# Shaping a nanobody against SATB2

The target was the human DNA-binding protein SATB2, in this sequence: GSSGSSGPRSRTKISLEALGILQSFIHDVGLYPDQEAIHTLSAQLDLPKHTIIKFFQNQRYHVKHSGPSSG

The starting nanobody, numbered sequentially like the target, was: EVQLQASGGGLVQAGGSLRLSCAASGSIGKIFTRAWYRQSPGKERELVAKSRGGITKSADSVKGRFTISNDAAKNTVDLQMNSLKPEDTAVYYCNALYSSYYGGGRYGSAVWGQGTQVTVSS

This is the structural model for those sequences.
Amino acid sequence: GSSGSSGPRSRTKISLEALGILQSFIHDVGLYPDQEAIHTLSAQLDLPKHTIIKFFQNQRYHVKHSGPSSG
Amino acid sequence: EVQLQASGGGLVQAGGSLRLSCAASGSIGKIFTRAWYRQSPGKERELVAKSRGGITKSADSVKGRFTISNDAAKNTVDLQMNSLKPEDTAVYYCNALYSSYYGGGRYGSAVWGQGTQVTVSS
């Protein structure tokens, strides 16, 4: 069956400042933060740990499917 | 490796002020976040103030009295503590999330400074 209706509620918002920190971490360190880094990012950015984990998972997916820019 | 050095603790009368400093040293790539925590006897360590990307915030328990700031000239993160109360008595720790390069890889990890004792007498 189809379920194309909009979501019932807001997702966890990552502020522009928090996103900048996460992207800076990816640029300088990479896509695989250890548990202490995840904990620290969660506390510092005021985001649940699962949101941090999902963010990095999504970024790893994007990198694998975005490869060299030719499309 | 990154080392943090906290300083500025001491004994102060209630209503007084202290300024703590946390200096980072060593071979570092980037420091992403910095924070001050404290631990009072019989309590868990708690976040007091944090600084990231030019944005600063303090815990509700110290809101309006403590201010975290970066001192670019000294390459430190400071905690200005005003209107001190006896309940602010604690060991204060600084913390940073940083990057480094070791063993052929890049790493991001947290580092903690040694604690500095702050004692507020009534």

All structures and outcomes here were predicted by computer, and none was checked by experiment.

## The CDR2 loop

Trial 1 put valine in place of the binder's Ile55, which lay against the target's Glu17. The predicted call was no difference, and the starting design stayed. Valine still reached Glu17, so isoleucine's extra carbon probably added little.

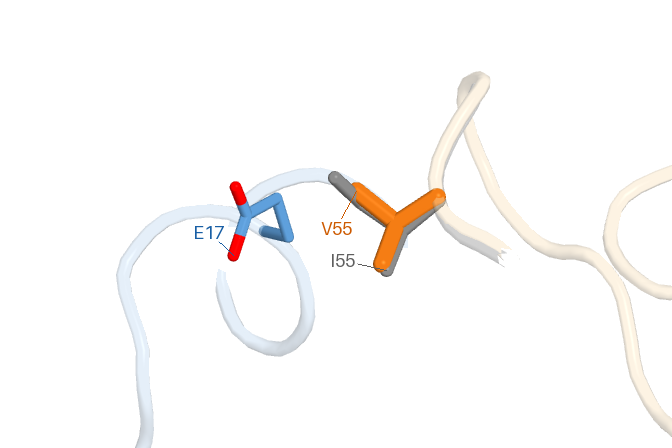
Valine (new, orange) in place of Ile55 (old, gray), beside the target's Glu17 (blue). In every panel, a dashed line is a polar contact in that particular model; only those that persist from model to model count as bonds in the text.

Trial 2 put threonine in place of the binder's Gly54, which had no lasting contact with the target. Upon this change, the complex was predicted to form more readily, and the variant became the best design so far. Threonine made no lasting contact either, and the binder's Arg52 lost its salt bridge to the target's Asp46. The contacts did not explain the gain, though threonine may have steadied the loop.

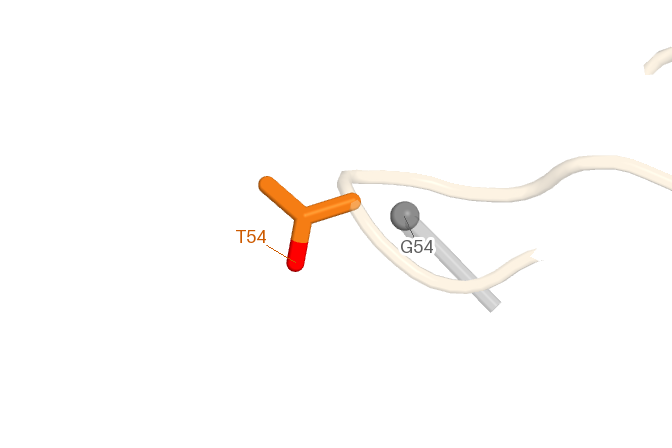
Threonine in place of Gly54, with no target residue near enough to draw.

## Around the target's Phe25

Trial 3 put isoleucine in place of Phe32 in CDR1, whose ring rested on the target's Ser24, Phe25, Asp28 and Val29. The prediction was that this variant might well bind far less tightly than the best design so far, and it was dropped. It could not be placed reliably on the target. A branched side chain probably could not cover this helical surface as a flat ring did.

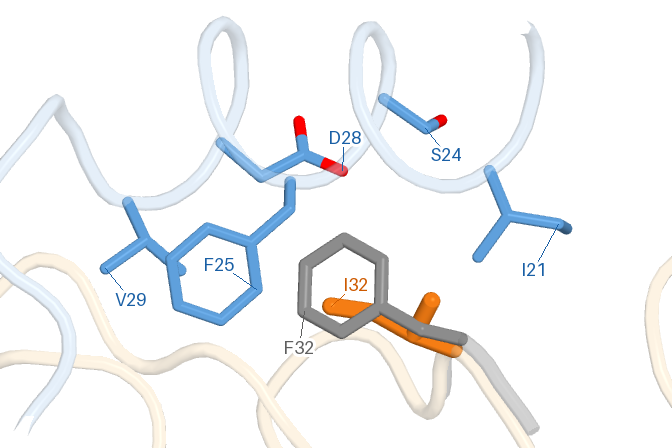
Isoleucine in place of Phe32, with the target's Ile21, Ser24, Phe25, Asp28 and Val29.

Trial 4 combined leucine in place of the binder's Phe32 with valine in place of Thr33, its neighbor, which touched the target's Gln44. Given both changes, expected binding was greatly diminished, and neither was kept. Again no dependable binding arrangement emerged. Losing the ring was a plausible cause, but this trial could not separate the two changes.

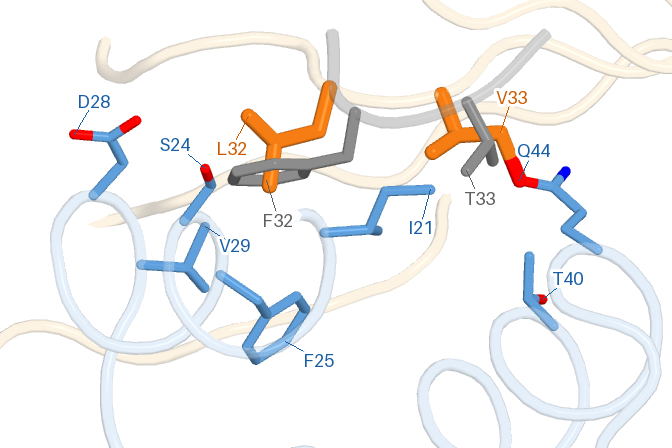
Leucine and valine in place of Phe32 and Thr33, near the target's Phe25, Asp28 and Gln44.

Trial 5 put phenylalanine in place of Leu97 in CDR3, which nestled against the target's Phe25, Ala37 and Leu41. Predicted affinity went sharply down, so leucine stayed. The variant's position on the target was uncertain. Both side chains are hydrophobic, which suggested that the ring was too large or the wrong shape.

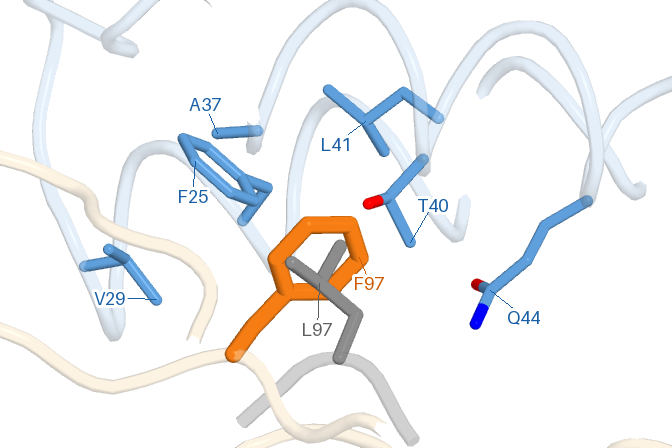
Phenylalanine in place of Leu97, with the target's Phe25, Ala37, Thr40 and Leu41.

Trial 6 paired leucine in place of the binder's Phe32 with asparagine in place of its Leu97, altering two contacts with the target's Phe25. The result was predicted to be a much poorer binder than the best design so far, and was discarded. No reliable complex appeared, perhaps because too much nonpolar contact had gone.

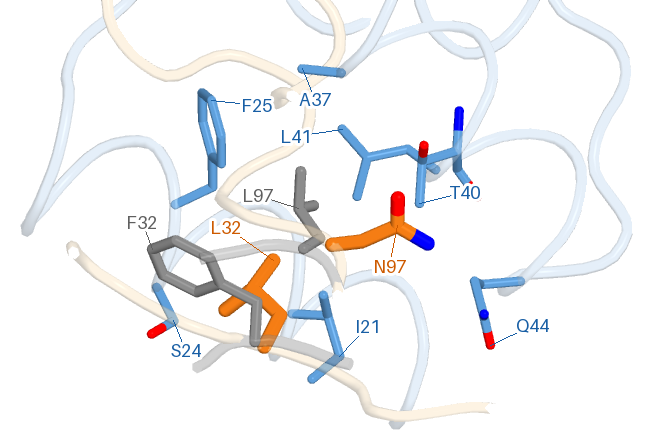
Leucine and asparagine in place of Phe32 and Leu97, overlaid on the earlier pose near the target's Phe25, Ala37 and Leu41.

Trial 7 tested only asparagine in place of the binder's Leu97, the partner of the target's Phe25, Ala37 and Leu41. The predicted call was far worse, and the change was rejected. This variant also lacked a trustworthy placement. Asparagine is close to leucine in size, but burying its polar amide against oily side chains was probably costly.

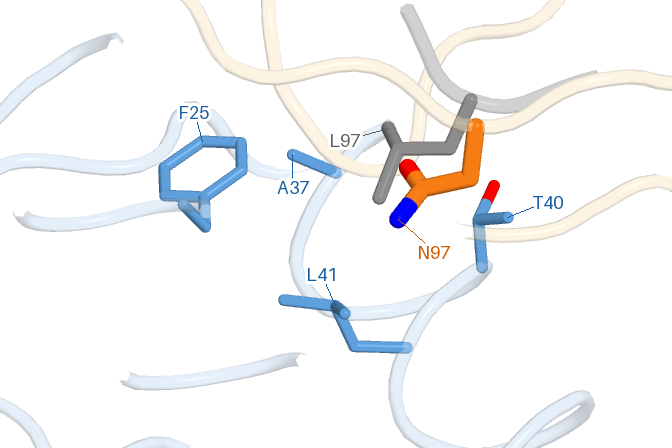
Asparagine in place of Leu97, overlaid on the earlier pose with the target's Phe25, Ala37, Thr40 and Leu41.

Trial 8 put asparagine in place of Gly108 in CDR3, which grazed the target's Phe25, Val29, Asp34 and Ala37. Upon this change, the modelled complex formed less readily, so glycine remained. Asparagine kept only a faint contact with Asp34. Having no side chain, glycine may have let the loop approach more closely.

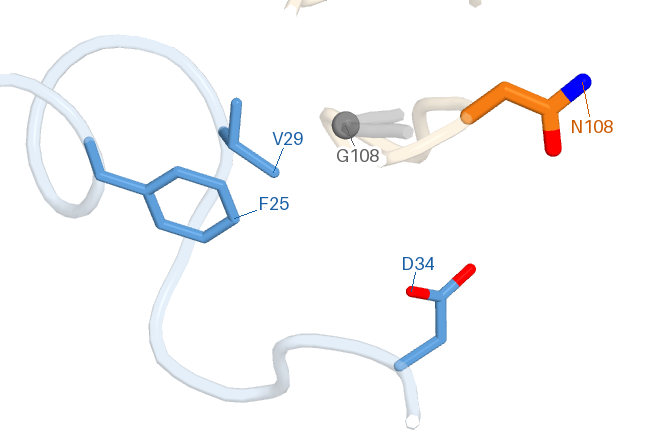
Asparagine in place of Gly108, with the target's Phe25, Val29 and Asp34.

## From the target's Ser24 to its Gln44

Trial 9 put arginine in place of the binder's Lys30 and tyrosine in place of its Arg52. Lys30 had hydrogen-bonded to the target's Ser24, while Arg52 had touched the target's Ile21 and Leu45 and hydrogen-bonded to the Gln44 backbone. With the pair taken together, the prediction was that the variant might well bind more tightly, and it became the best design so far.

Arg30 leaned on Ser24 and formed a salt bridge with the target's Asp28, while Tyr52 spread across the target's Glu17, Ala18, Ile21, Gln44 and Leu45. The binder's Thr33 gained a hydrogen bond to Gln44 and its Ala35 a contact there, though its Arg106 no longer rested on Asp28. The charge pairing, a ring suited to a partly hydrophobic surface, or both could have been responsible.

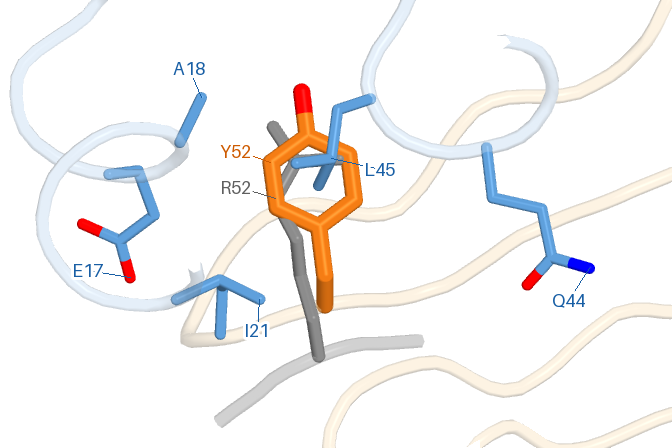
Tyrosine in place of Arg52, with the target's Glu17, Ala18, Ile21, Gln44 and Leu45.

Trial 10 put serine in place of the binder's Thr33, which touched and hydrogen-bonded to the target's Gln44. Given this change, expected binding was essentially unaltered, and threonine stayed. Serine only brushed Gln44, and the binder's Arg30 lost its salt bridge. New contacts may have compensated, including a salt bridge from the binder's Lys57 to the target's Glu17.

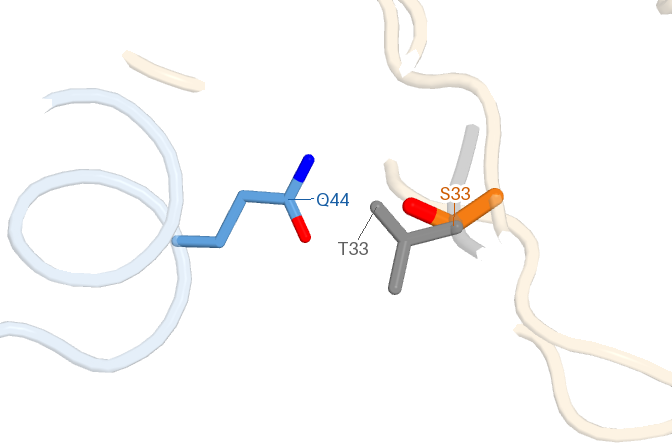
Serine in place of Thr33 beside the target's Gln44, with the old binder overlaid on the new pose.

Trial 11 put isoleucine in place of Lys50 in CDR2. The lysine had lain along the target's Gln44, hydrogen-bonded to the Ala43 backbone and formed a salt bridge with Asp46. Predicted affinity fell steeply, so lysine was retained. No convincing complex was found, probably because isoleucine offered neither a positive charge nor a hydrogen-bond donor to this helix end and its adjoining loop.

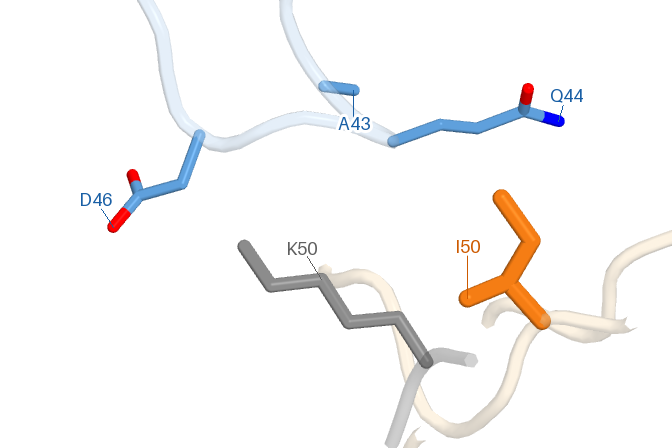
Isoleucine in place of Lys50, with the target's Ala43, Gln44 and Asp46.

Trial 12 put leucine in place of the binder's Ala35, which sat against the target's Gln44. This was predicted to make a much poorer binder than the best design so far, and was set aside. Leucine met the target's Ala43 instead, and the binder's Asn95 lost a hydrogen bond to Gln44. The added bulk probably crowded Gln44 away from its partners.

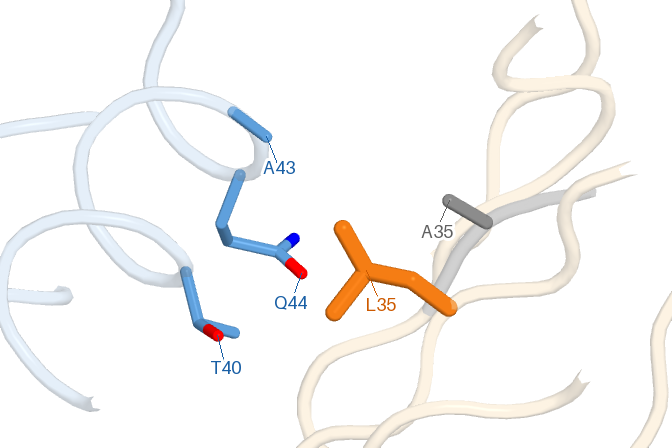
Leucine in place of Ala35, with the target's Thr40, Ala43 and Gln44.

## CDR1 and its neighbors

Trial 13 put aspartate in place of the binder's Phe32 and asparagine in place of its Leu97, both of which touched the target's Phe25. The predicted call was far worse, and the pair was dropped. The binder could not be positioned with confidence. Asparagine alone had already been damaging, and aspartate may have added repulsion from the target's Asp28.

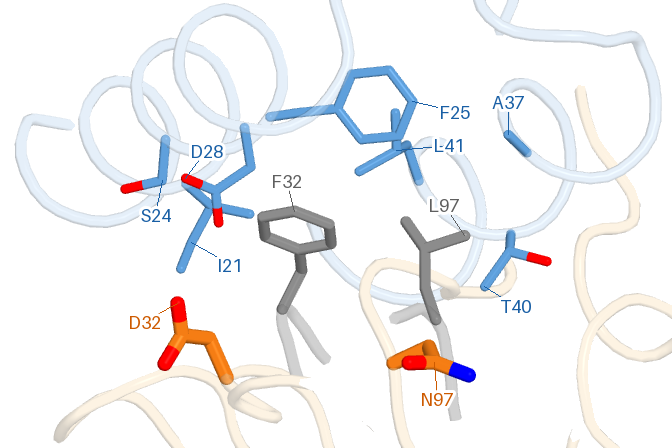
Aspartate and asparagine in place of Phe32 and Leu97, overlaid on the earlier pose near the target's Phe25, Asp28 and Leu41.

Trial 14 isolated leucine in place of the binder's Phe32, which covered the target's Ser24, Phe25, Asp28 and Val29. Upon this change, the complex was predicted to form far less readily, so the ring stayed. Leucine reached only Phe25, and new contacts from the binder's Arg106 and Ala110 did not make up the loss. As with isoleucine, hydrophobicity without the ring's breadth seemed insufficient.

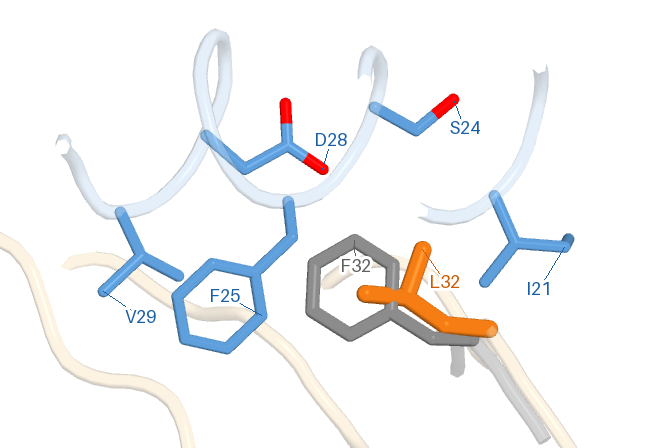
Leucine in place of Phe32, with the target's Ile21, Ser24, Phe25, Asp28 and Val29.

Trial 15 put leucine in place of Arg34 in CDR1, which skimmed the target's Gln44, and arginine in place of Thr56 in CDR2, which had no lasting target contact. Taken as a whole, the variant might well bind more tightly, according to the prediction, and it became the best design so far.

Neither new residue held a contact with the target. The binder's Lys50 gained a hydrogen bond to the Gln44 backbone and its Arg106 rested on the target's Asp28 again, while its Thr33 and Asn95 lost hydrogen bonds to Gln44 and its Ala35 lost contact. This mixed exchange did not clearly explain the gain, and neither change could be credited alone.

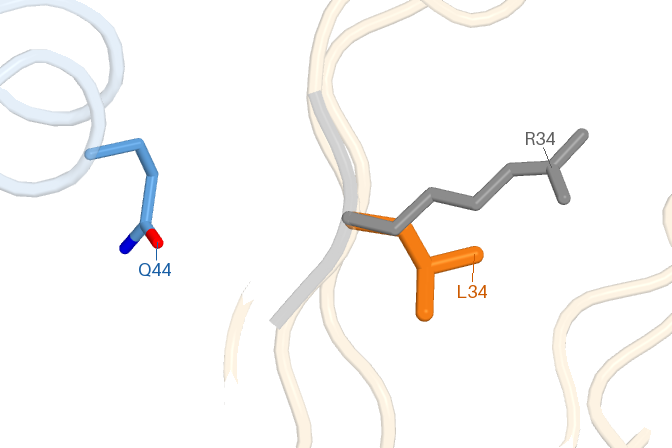
Leucine in place of Arg34, near the target's Gln44.

## CDR3 together with CDR2

Trial 16 put methionine in place of the binder's Gly108, which lightly touched the target's Phe25, Val29, Asp34 and Ala37. Given this change, expected binding was severely diminished, and glycine was kept. No reliable arrangement emerged. Since polar asparagine had also fared poorly, the problem was probably space or backbone flexibility.

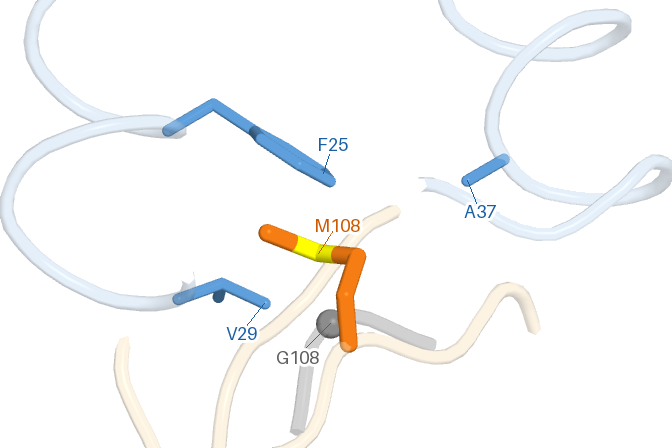
Methionine in place of Gly108, with the target's Phe25, Val29 and Ala37.

Trial 17 put asparagine in place of both the binder's Ile55, which touched the target's Glu17, and its Leu97, which touched the target's Phe25, Ala37 and Leu41. Predicted affinity dropped heavily, and neither change was kept. Asn55 lost hold of Glu17. Asn97 hydrogen-bonded to the Ala37 backbone and met the target's Thr40 and Leu41, but left Phe25. In keeping with trial 7, a hydrogen bond seemed a poor trade for nonpolar contact, though Asn55 may have contributed.

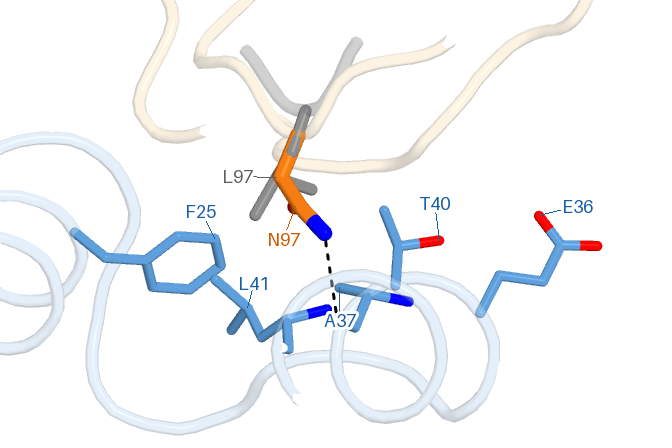
Asparagine in place of Leu97, with the target's Phe25, Glu36, Ala37, Thr40 and Leu41.

Trial 18 put phenylalanine in place of the binder's Tyr52, which lay on the target's Glu17, Ile21, Gln44 and Leu45, and proline in place of its Gly108, which grazed the target around Phe25. The result was predicted to be a much poorer binder than the best design so far, and was discarded.

Phe52 kept those contacts and added the target's Ala18, whereas Pro108 made no lasting contact. The binder's Arg106 lost a hydrogen bond to the target's His27 backbone, and the bonds around Gln44 were reshuffled. Rigid proline was the likelier cause, given the other results at position 108, but it was not tested alone.

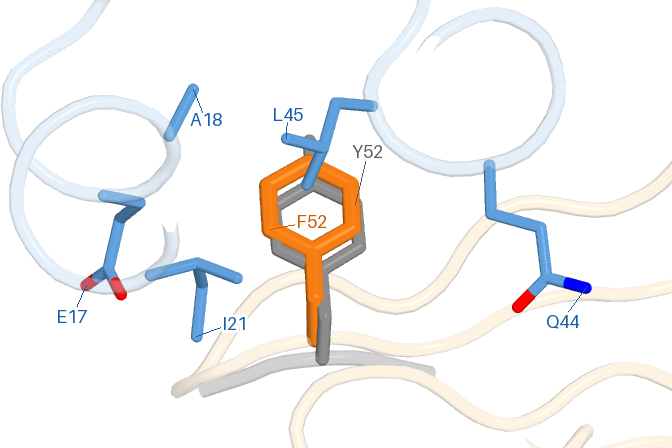
Phenylalanine in place of Tyr52, with the target's Glu17, Ala18, Ile21, Gln44 and Leu45.

## The whole interface

The best design overall came from trial 15 and carried Arg30, Leu34, Tyr52, Thr54 and Arg56. It was predicted to bind far better than the starting design, with moderate confidence in its interface. In this complex, Thr54 hydrogen-bonded to the target's Glu17, a contact not seen when it was introduced.

Its sequence was: EVQLQASGGGLVQAGGSLRLSCAASGSIGRIFTLAWYRQSPGKERELVAKSYGTIRKSADSVKGRFTISNDAAKNTVDLQMNSLKPEDTAVYYCNALYSSYYGGGRYGSAVWGQGTQVTVSS

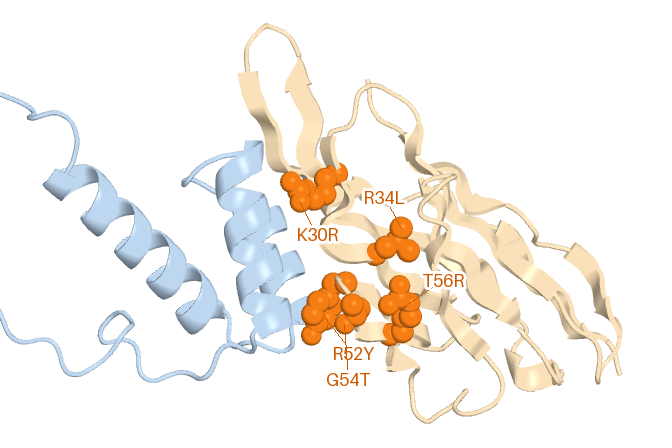
The final complex, with the target pale blue, the binder pale orange and the side chains changed from the start as orange spheres.

The predictions favored a closely fitted hydrophobic center around the target's Phe25: an aromatic ring at binder position 32, leucine at 97 and glycine at 108. At the binder's position 50, they favored lysine reaching the target's Ala43, Gln44 and Asp46, with small alanine at 35 leaving room for Gln44. Arginine at binder position 30, facing the target's Asp28, and tyrosine at 52, covering the target's Ile21 and Leu45, were favored as a pair. Threonine at 54 also helped, as did Leu34 and Arg56 together, for less clear reasons.

The binder tolerated serine at 33 and valine at 55. The changes the predictions argued against were removing the ring at 32, putting a bulkier or polar residue at 97, losing the lysine at 50, enlarging 35 and replacing the glycine at 108.